Biochemist: A methionine sits on a helix amid the site on this target, a carrier domain-containing protein from Chloroflexota. The binder is a nanobody, numbered sequentially rather than by an antibody scheme.

The target is: MPSQIDQPLVEEIQALLADAMKVPIEMVTADLTFGDLPQWDSLGHMEILMRLEEKYGVEVNAETIARLVSIPEILQFLKENEHE

The starting nanobody is: QVQLVETGGGLVQTGGSLRLSCKASGRTFNLVVMGWFRQAPGKERDFVAKIFLTGGYITYADSVKGRFTISRDNASNMVYLLMNNLKPEDTAVYYCAALQITELGPGGPIIDEYWGQGTQVTVSS

In silico complex, binder last:
């Protein structure tokens, strides 16, 4: 579970995922994981990654495609790379 | 399996242009990202440009923005790199690369990565 100090970033990520997958925001819980929604398929996944690259500078490559499969993983990755 | 073959390299003068081509063959479904990398002698392989299968989203390395153009023809499984205003520092072996999502497993997407053999680009002064 993300901490309260991370809440604004979590909310941004939730909104990004909801828009990318074209689902209501209430379906995107803070612990949402690949496989929880049928809309998080191959197309949805690449749409999420594209938006993460545009908004946060996430490099889309084999590592990030495989790793960034949940909101906790996305949050952790962004925190690890904020000093780069 | 996917095979990538680059063509179009060669020797060109500073300020000149080249167009690289990359043909993907084999099981070419769901090549979600294709792109170009380059490696100059004694240096690490550097990112040049990439293009997504859907949406046409494109990213360039800062050093080539405004000079290079990537494009993709999904019907022919081709990716191109148009290189204009070439400089000696563009001299490198240029590699085509592709990322394929082959299936959606229980732990997430399964990614295969493919590389071509490379094509030499030499920019003379």
């Amino acid at each position: 579970m993300p901490s309260q100090i991370d809440q604004p970033l979590v909310e941004e990520i939730q909104a990004l995922l909801a828009d990318a997958m074209k689902v209501p925001i209430e379906m995107v819980t803070a612990d949402l994981t690949f496989g929880d929604l049928p809309q998080w398929d191959s197309l949805g996944h690449m749409e999420i990654l594209m938006r993460l690259e545009e908004k946060y500078g996430v490099e889309v490559n084999a590592e990030t495609i495989a790793r960034l499969v949940s909101i906790p993983e996305i949050l952790q990755f962004l925190k690890e790379n904020e000093h780069e | 399996q996917v095979q990538l073959v680059e063509t179009g390299g060669g020797l060109v003068q500073t300020g000149g242009s080249l167009r690289l081509s990359c043909k993907a063959s084999g099981r070419t479904f769901n090549l979600v990202v294709m792109g170009w990398f380059r490696q100059a002698p004694g240096k690490e392989r550097d990112f040049v440009a990439k293009i997504f299968l859907t949406g046409g989203y494109i990213t360039y390395a800062d050093s080539v923005k405004g000079r290079f153009t990537i494009s993709r023809d999904n019907a022919s499984n081709m990716v191109y790199l148009l290189m204009n205003n070439l400089k000696p520092e563009d001299t490198a072996v240029y590699y085509c690369a592709a990322l394929q999502i082959t299936e959606l497993g229980p732990g997430g997407p399964i990614i295969d990565e493919y590389w071509g053999q490379g094509t030499q680009v030499t920019v003379s002064s």

Structural biologist: That is the target's Met46, which the nanobody meets with all three CDR loops. Every structure and outcome here is a computed prediction, with no assay behind it.

Biochemist: What does swapping the binder's Pro109 to Ile do? That CDR3 proline rests on the target's Phe34 and Ile65.

Structural biologist: It is expected to enhance affinity, so this variant becomes the running best. Ile109 keeps only Phe34, but the loop's other contacts shift. Binder Leu104 leaves the target, Ile101 reaches Ile65, and Glu103 settles against Phe34, though near the like-charged target Asp41. The gain may owe more to this rearrangement than to isoleucine itself.

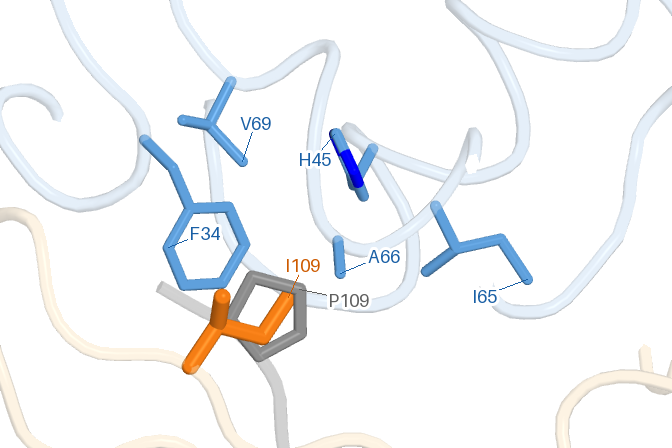
Pro109 to Ile near target Phe34 and Ile65, with the old side chain gray, the new one orange and target residues blue. Only one of the repeated predictions is pictured each time, with dashes for its possible hydrogen bonds; only those that persist from model to model count as bonds in the text.

Biochemist: In CDR1, Val32 leans on the target's Met46. How does Val32 to Ser fare?

Structural biologist: Predicted affinity falls sharply, and no reliable pose emerges. A small, polar serine is probably a poor partner for a greasy methionine.

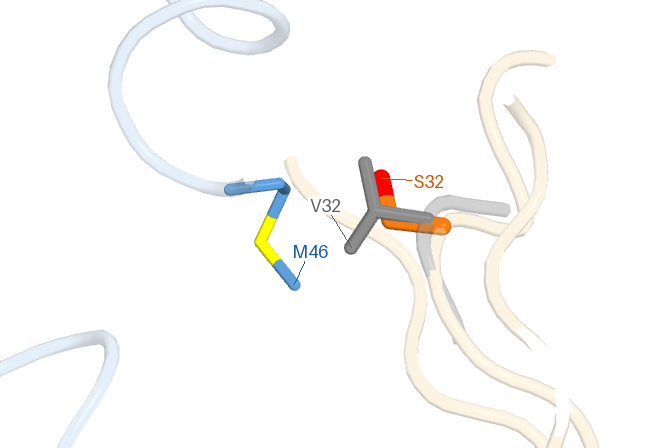
Val32 to Ser, beside target Met46.

Biochemist: And Leu99 to Gln, where CDR3 lies against the target's Asn61 and Ala62?

Structural biologist: That swap is expected to reduce affinity greatly. Glutamine touches both residues still, and binder Leu53 picks up target Leu43, so the contacts offer little explanation. Partly burying a polar amide may be costly.

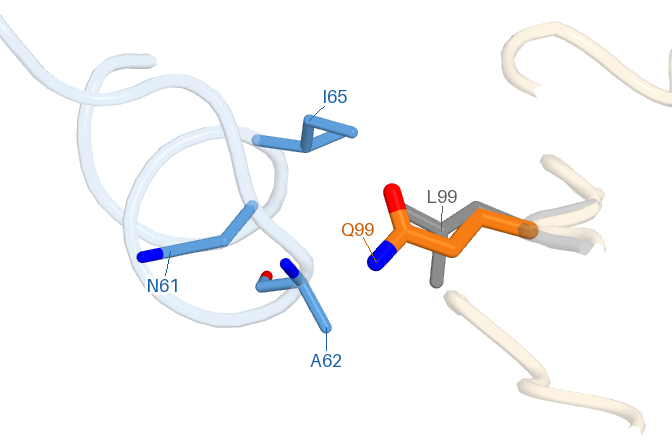
Leu99 to Gln, with target Asn61, Ala62 and Ile65.

Biochemist: Phe52 in CDR2 covers the target's Met46, Met50 and Val60. What about Phe52 to Pro?

Structural biologist: A large loss of affinity is expected, and the complex cannot be placed with confidence. Proline removes the broad ring from that hydrophobic patch and may also distort the backbone.

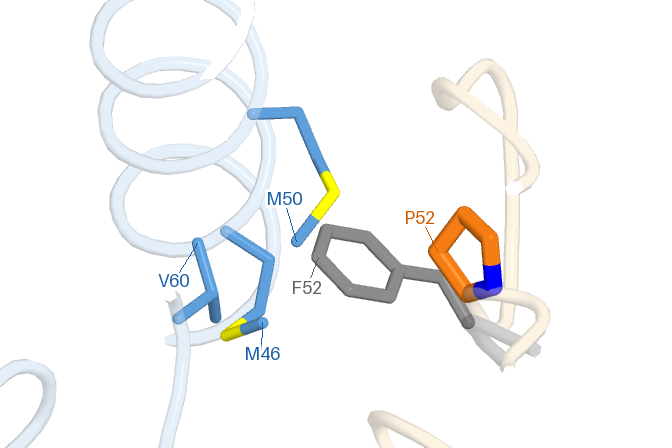
Phe52 to Pro, facing target Met46, Met50 and Val60.

Biochemist: Suppose the swap over those same residues is Phe52 to Ile.

Structural biologist: It is expected to reduce affinity, though less drastically. Isoleucine holds both methionines but misses Val60, and binder Tyr57 loses target Glu54. It seems too short to span the patch.

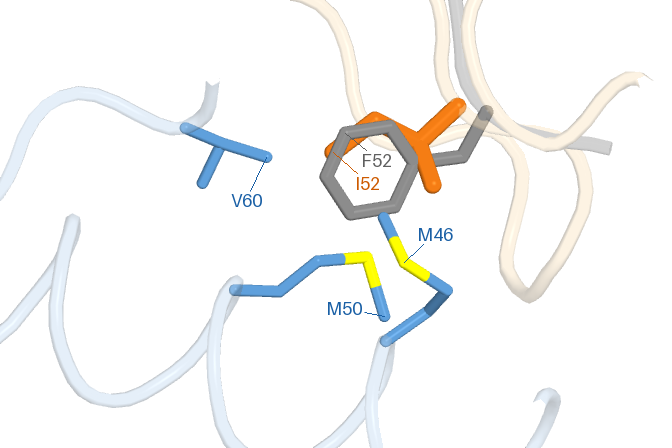
Phe52 to Ile, with target Met46, Met50 and Val60.

Biochemist: Ile111 in CDR3 sits against the target's helix at Ala62, Ile65 and Ala66. What comes of Ile111 to Ser?

Structural biologist: Modelled binding is far weaker. Serine retains only Ile65. Although Ile109 gains target contacts, the binder's Asn30, Lys50 and Tyr57 each lose a hydrogen bond. Uncovering the two alanines apparently unsettles the wider interface.

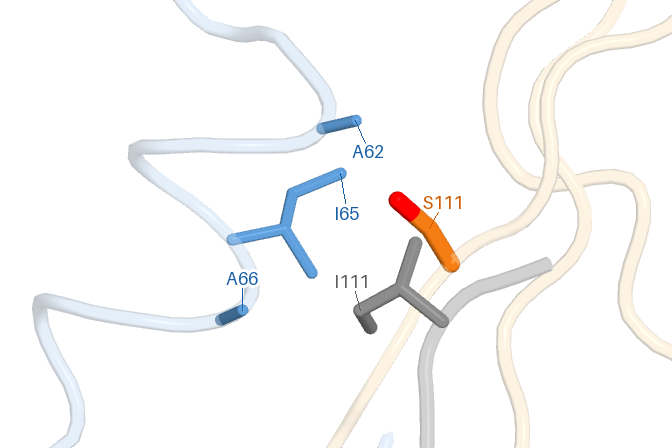
Ile111 to Ser, against target Ala62, Ile65 and Ala66.

Biochemist: In the running best, Ile101 touches the target's Ser42 and Ile65. How about Ile101 to His?

Structural biologist: Expect much lower affinity. The prediction gives no trustworthy pose, so I can only infer that a flat, polar ring fits badly where an aliphatic chain lies.

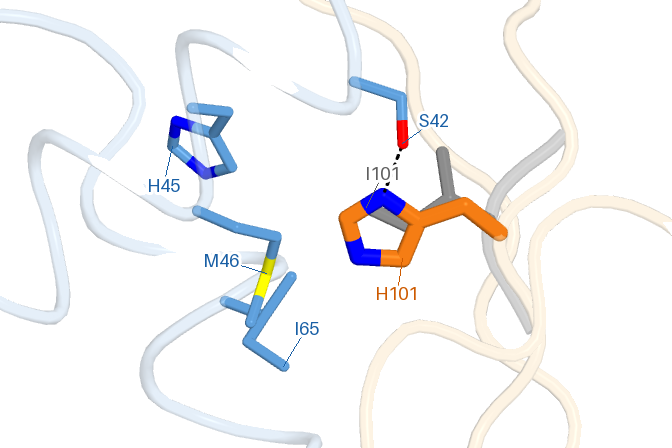
Ile101 to His, among target Ser42, His45, Met46 and Ile65.

Biochemist: Back at the valine on target Met46, what does Val32 to Ile give?

Structural biologist: This variant is expected to reduce affinity steeply. Isoleucine keeps Met46 and even adds Ile65, so lost packing is not the explanation. The extra carbon may crowd a snug spot.

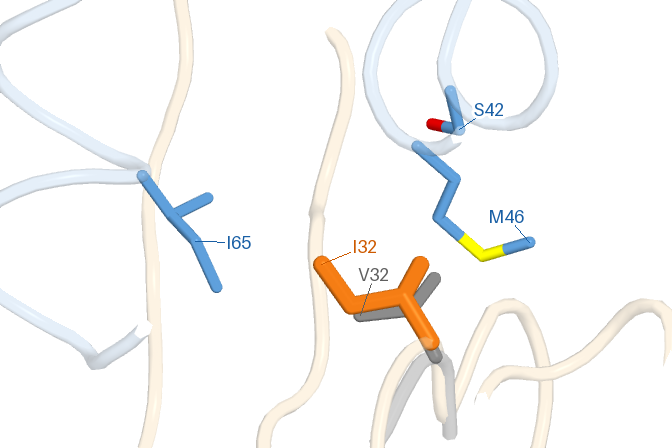
Val32 to Ile, near target Ser42, Met46 and Ile65.

Biochemist: What about Ile111 to Val, on the target's Ala62, Ile65 and Ala66?

Structural biologist: The swap is expected to enhance affinity, and it joins Ile109 in the running best. Valine keeps all three contacts, and binder Glu103 no longer sits close to target Asp41. A smaller hydrophobic group may seat better on this helix, and easing that repulsion could help too.

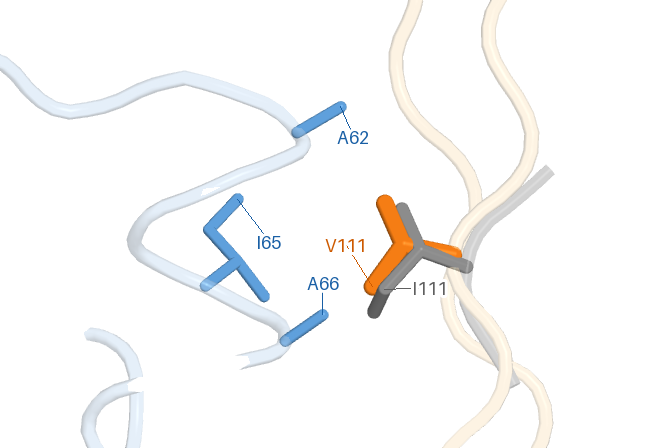
Ile111 to Val, with target Ala62, Ile65 and Ala66.

Biochemist: With valine now on those three residues, how does Val111 to Met compare?

Structural biologist: Predicted affinity drops a long way, with no dependable pose. Methionine is hydrophobic too, but probably too long and flexible for a surface that suits a compact side chain.

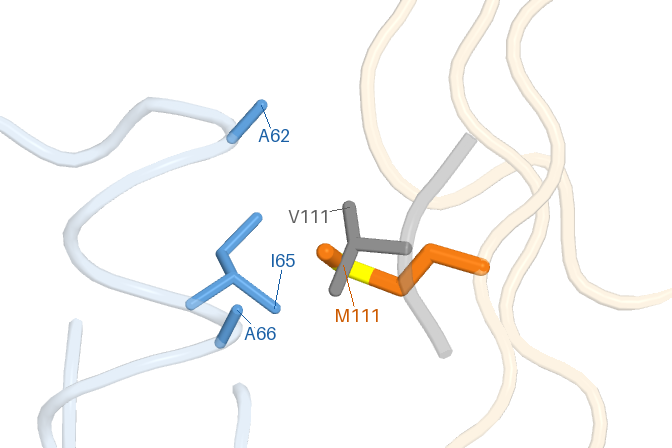
Val111 to Met, beside target Ala62, Ile65 and Ala66.

Biochemist: Phe52 to Tyr adds a hydroxyl to the ring over target Met46, Met50 and Val60. What follows?

Structural biologist: A reduction in affinity is expected. Tyrosine keeps all three contacts, and binder Thr54 gains target Leu43, but Tyr57 stops packing against target Glu53 and Glu54. The hydroxyl may nudge that neighbor aside.

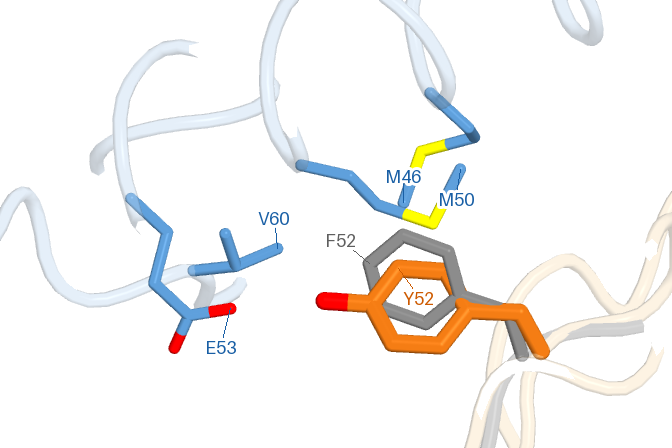
Phe52 to Tyr, with target Met46, Met50, Glu53 and Val60.

Biochemist: Gly55 in CDR2 makes no consistent contact with the target. What happens with Gly55 to Gln?

Structural biologist: That is expected to enhance affinity, and it is carried forward with Ile109 and Val111. Glutamine hydrogen-bonds to target Glu47 and lies against both Glu47 and Met50. Binder Thr54 gains Leu43, while Asn30 loses its hydrogen bond to Ser42. The likely benefit is a neutral donor reaching a carboxylate that glycine cannot.

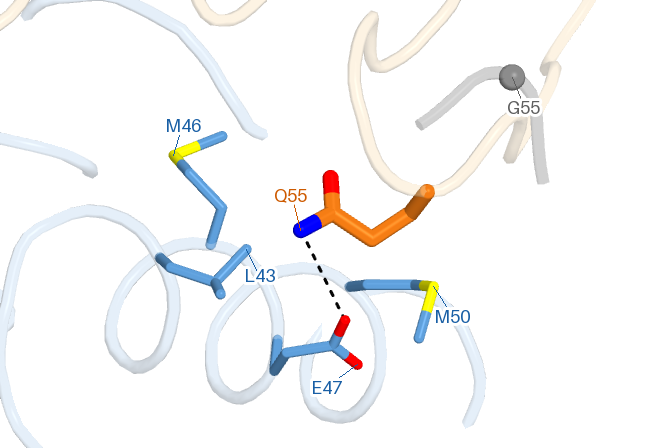
Gly55 to Gln, with the old binder laid onto the new pose, near target Leu43, Glu47 and Met50.

Biochemist: What of Ile101 to Leu, at the contact with target Ser42 and Ile65?

Structural biologist: Expected affinity is about unchanged, so isoleucine stays. Leucine touches the same pair, though binder Pro106 loses target Gly35. Either aliphatic shape seems to serve.

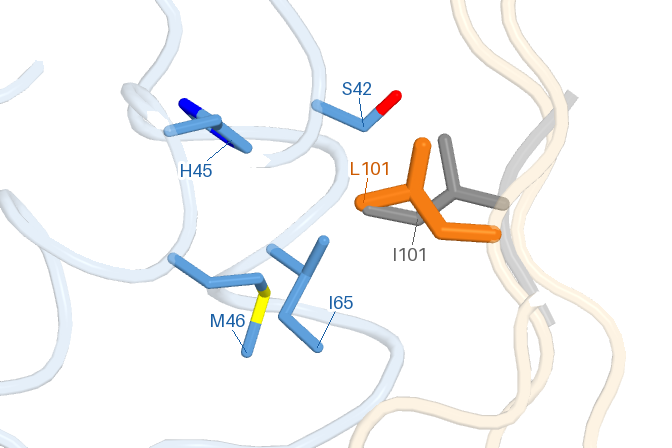
Ile101 to Leu, among target Ser42, His45, Met46 and Ile65.

Biochemist: Ile109 now touches the target's Phe34 and Ala66. Ile109 to Pro restores the starting residue. With what result?

Structural biologist: The predicted affinity hardly moves, and Ile109 is retained. Proline contacts Phe34, Ile65 and Val69, while binder Glu103 loses Phe34 and a hydrogen bond to Ser42's backbone, and Thr54 loses Leu43. These changes may cancel. Isoleucine's earlier advantage seems to depend on the surrounding sequence.

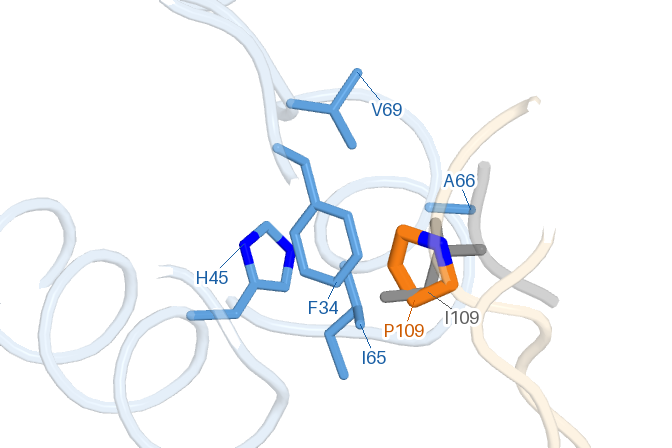
Ile109 to Pro, with target Phe34, Ile65, Ala66 and Val69.

Biochemist: And Leu99 to Thr, next to the target's Asn61 and Ala62?

Structural biologist: No real change in affinity is expected, and leucine remains. Threonine trades Asn61 for Ile65, and binder Glu113 also reaches Ala62. Since glutamine fares so differently, polarity alone cannot be the issue. A short, branched residue may fit where a long amide does not.

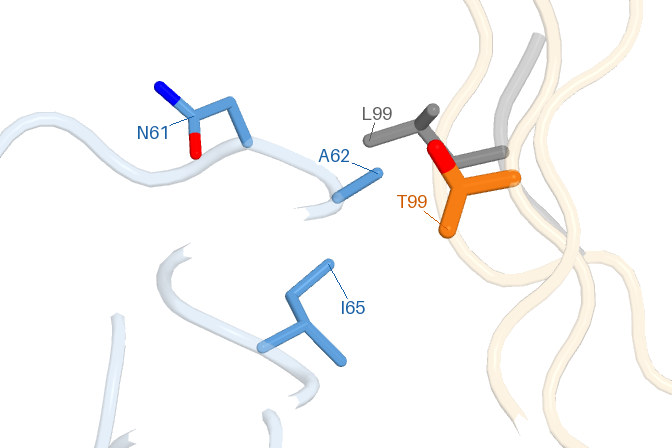
Leu99 to Thr, near target Asn61, Ala62 and Ile65.

Biochemist: Gln55 hydrogen-bonds to target Glu47 and rests on it and Met50. What does Gln55 to Asn do?

Structural biologist: It is expected to leave affinity much the same, so Gln55 is kept. Asparagine gives up the packing but preserves the hydrogen bond, which suggests that bond matters more.

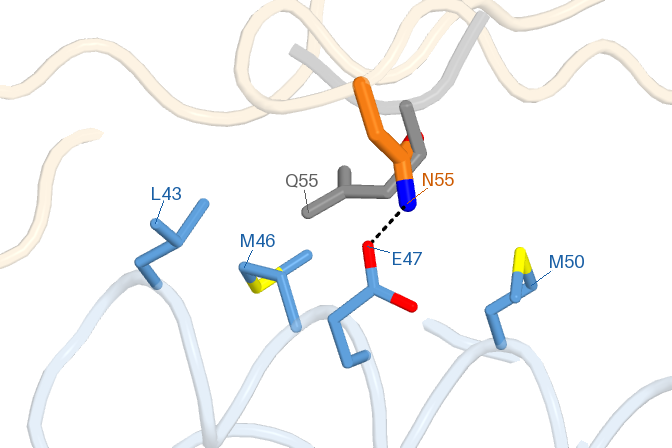
Gln55 to Asn, facing target Glu47 and Met50.

Biochemist: How does Val32 to Pro behave, in valine's place against target Met46?

Structural biologist: A severe reduction in affinity is expected. Proline still touches Met46, and binder Glu113 gains Ala62, so the contacts do not account for it. Proline's constrained backbone and missing amide hydrogen may disturb CDR1.

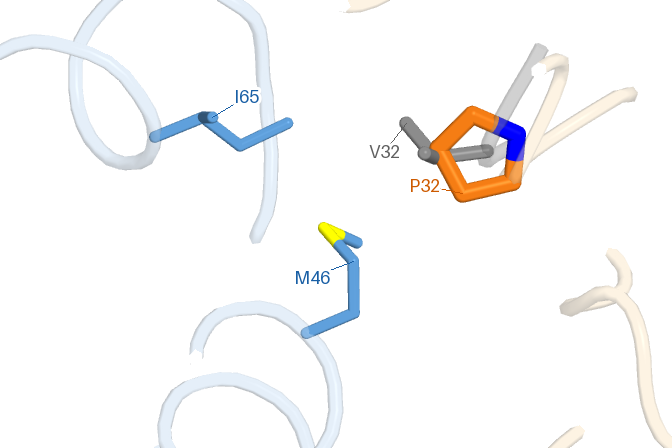
Val32 to Pro, with target Met46 and Ile65.

Biochemist: And Gln55 to Asp, where the amide meets target Glu47 and Met50?

Structural biologist: This swap is expected to reduce affinity. The hydrogen bond and packing disappear, and a negative charge lands close to Glu47. Asparagine is nearly the same size and is tolerated, so charge is the likely cause.

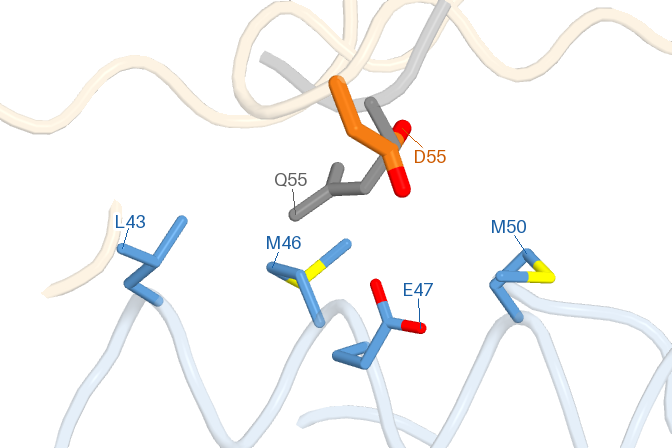
Gln55 to Asp, facing target Glu47 and Met50.

Biochemist: Which design comes out best overall?

Structural biologist: The one combining Gly55 to Gln, Pro109 to Ile and Ile111 to Val. Its interface is confidently modelled, and its predicted affinity is far above the start's.

Its sequence is: QVQLVETGGGLVQTGGSLRLSCKASGRTFNLVVMGWFRQAPGKERDFVAKIFLTQGYITYADSVKGRFTISRDNASNMVYLLMNNLKPEDTAVYYCAALQITELGPGGIIVDEYWGQGTQVTVSS

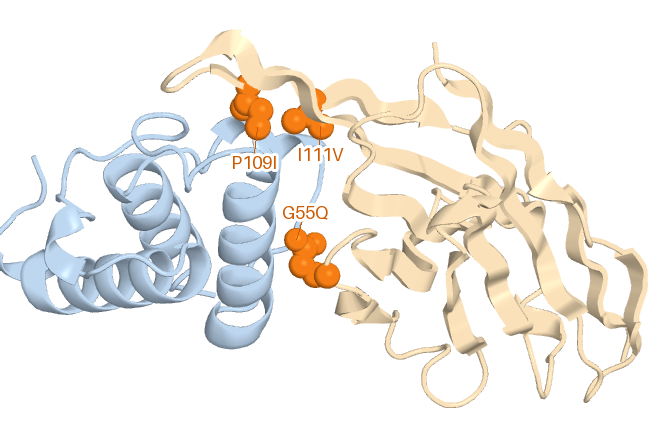
The whole final complex, with the target pale blue, the binder pale orange and side chains that differ from the start as orange spheres.

Biochemist: So what does this target want from a binder?

Structural biologist: The predictions favor closely fitted hydrophobic side chains. On the binder, that means valine at 32 against target Met46, phenylalanine at 52 across Met46, Met50 and Val60, and valine at 111 on Ala62, Ile65 and Ala66. There is more latitude at 101, with isoleucine or leucine, at 99, with leucine or threonine, and at 109, where isoleucine and proline end up comparable.

Toward the target's acidic edge, they favor a neutral amide at 55 for Glu47. Binder Lys50 forms a salt bridge with Glu53, Tyr57 lies along Met50, Glu53 and Glu54, and Glu103 hydrogen-bonds to Ser42, though no variant tests those three directly.

They disfavor serine at 32 or 111, proline at 32 or 52, glutamine at 99, histidine at 101 and negative charge at 55. Even similar residues can fit poorly, as with isoleucine at 32, isoleucine or tyrosine at 52, and methionine at 111.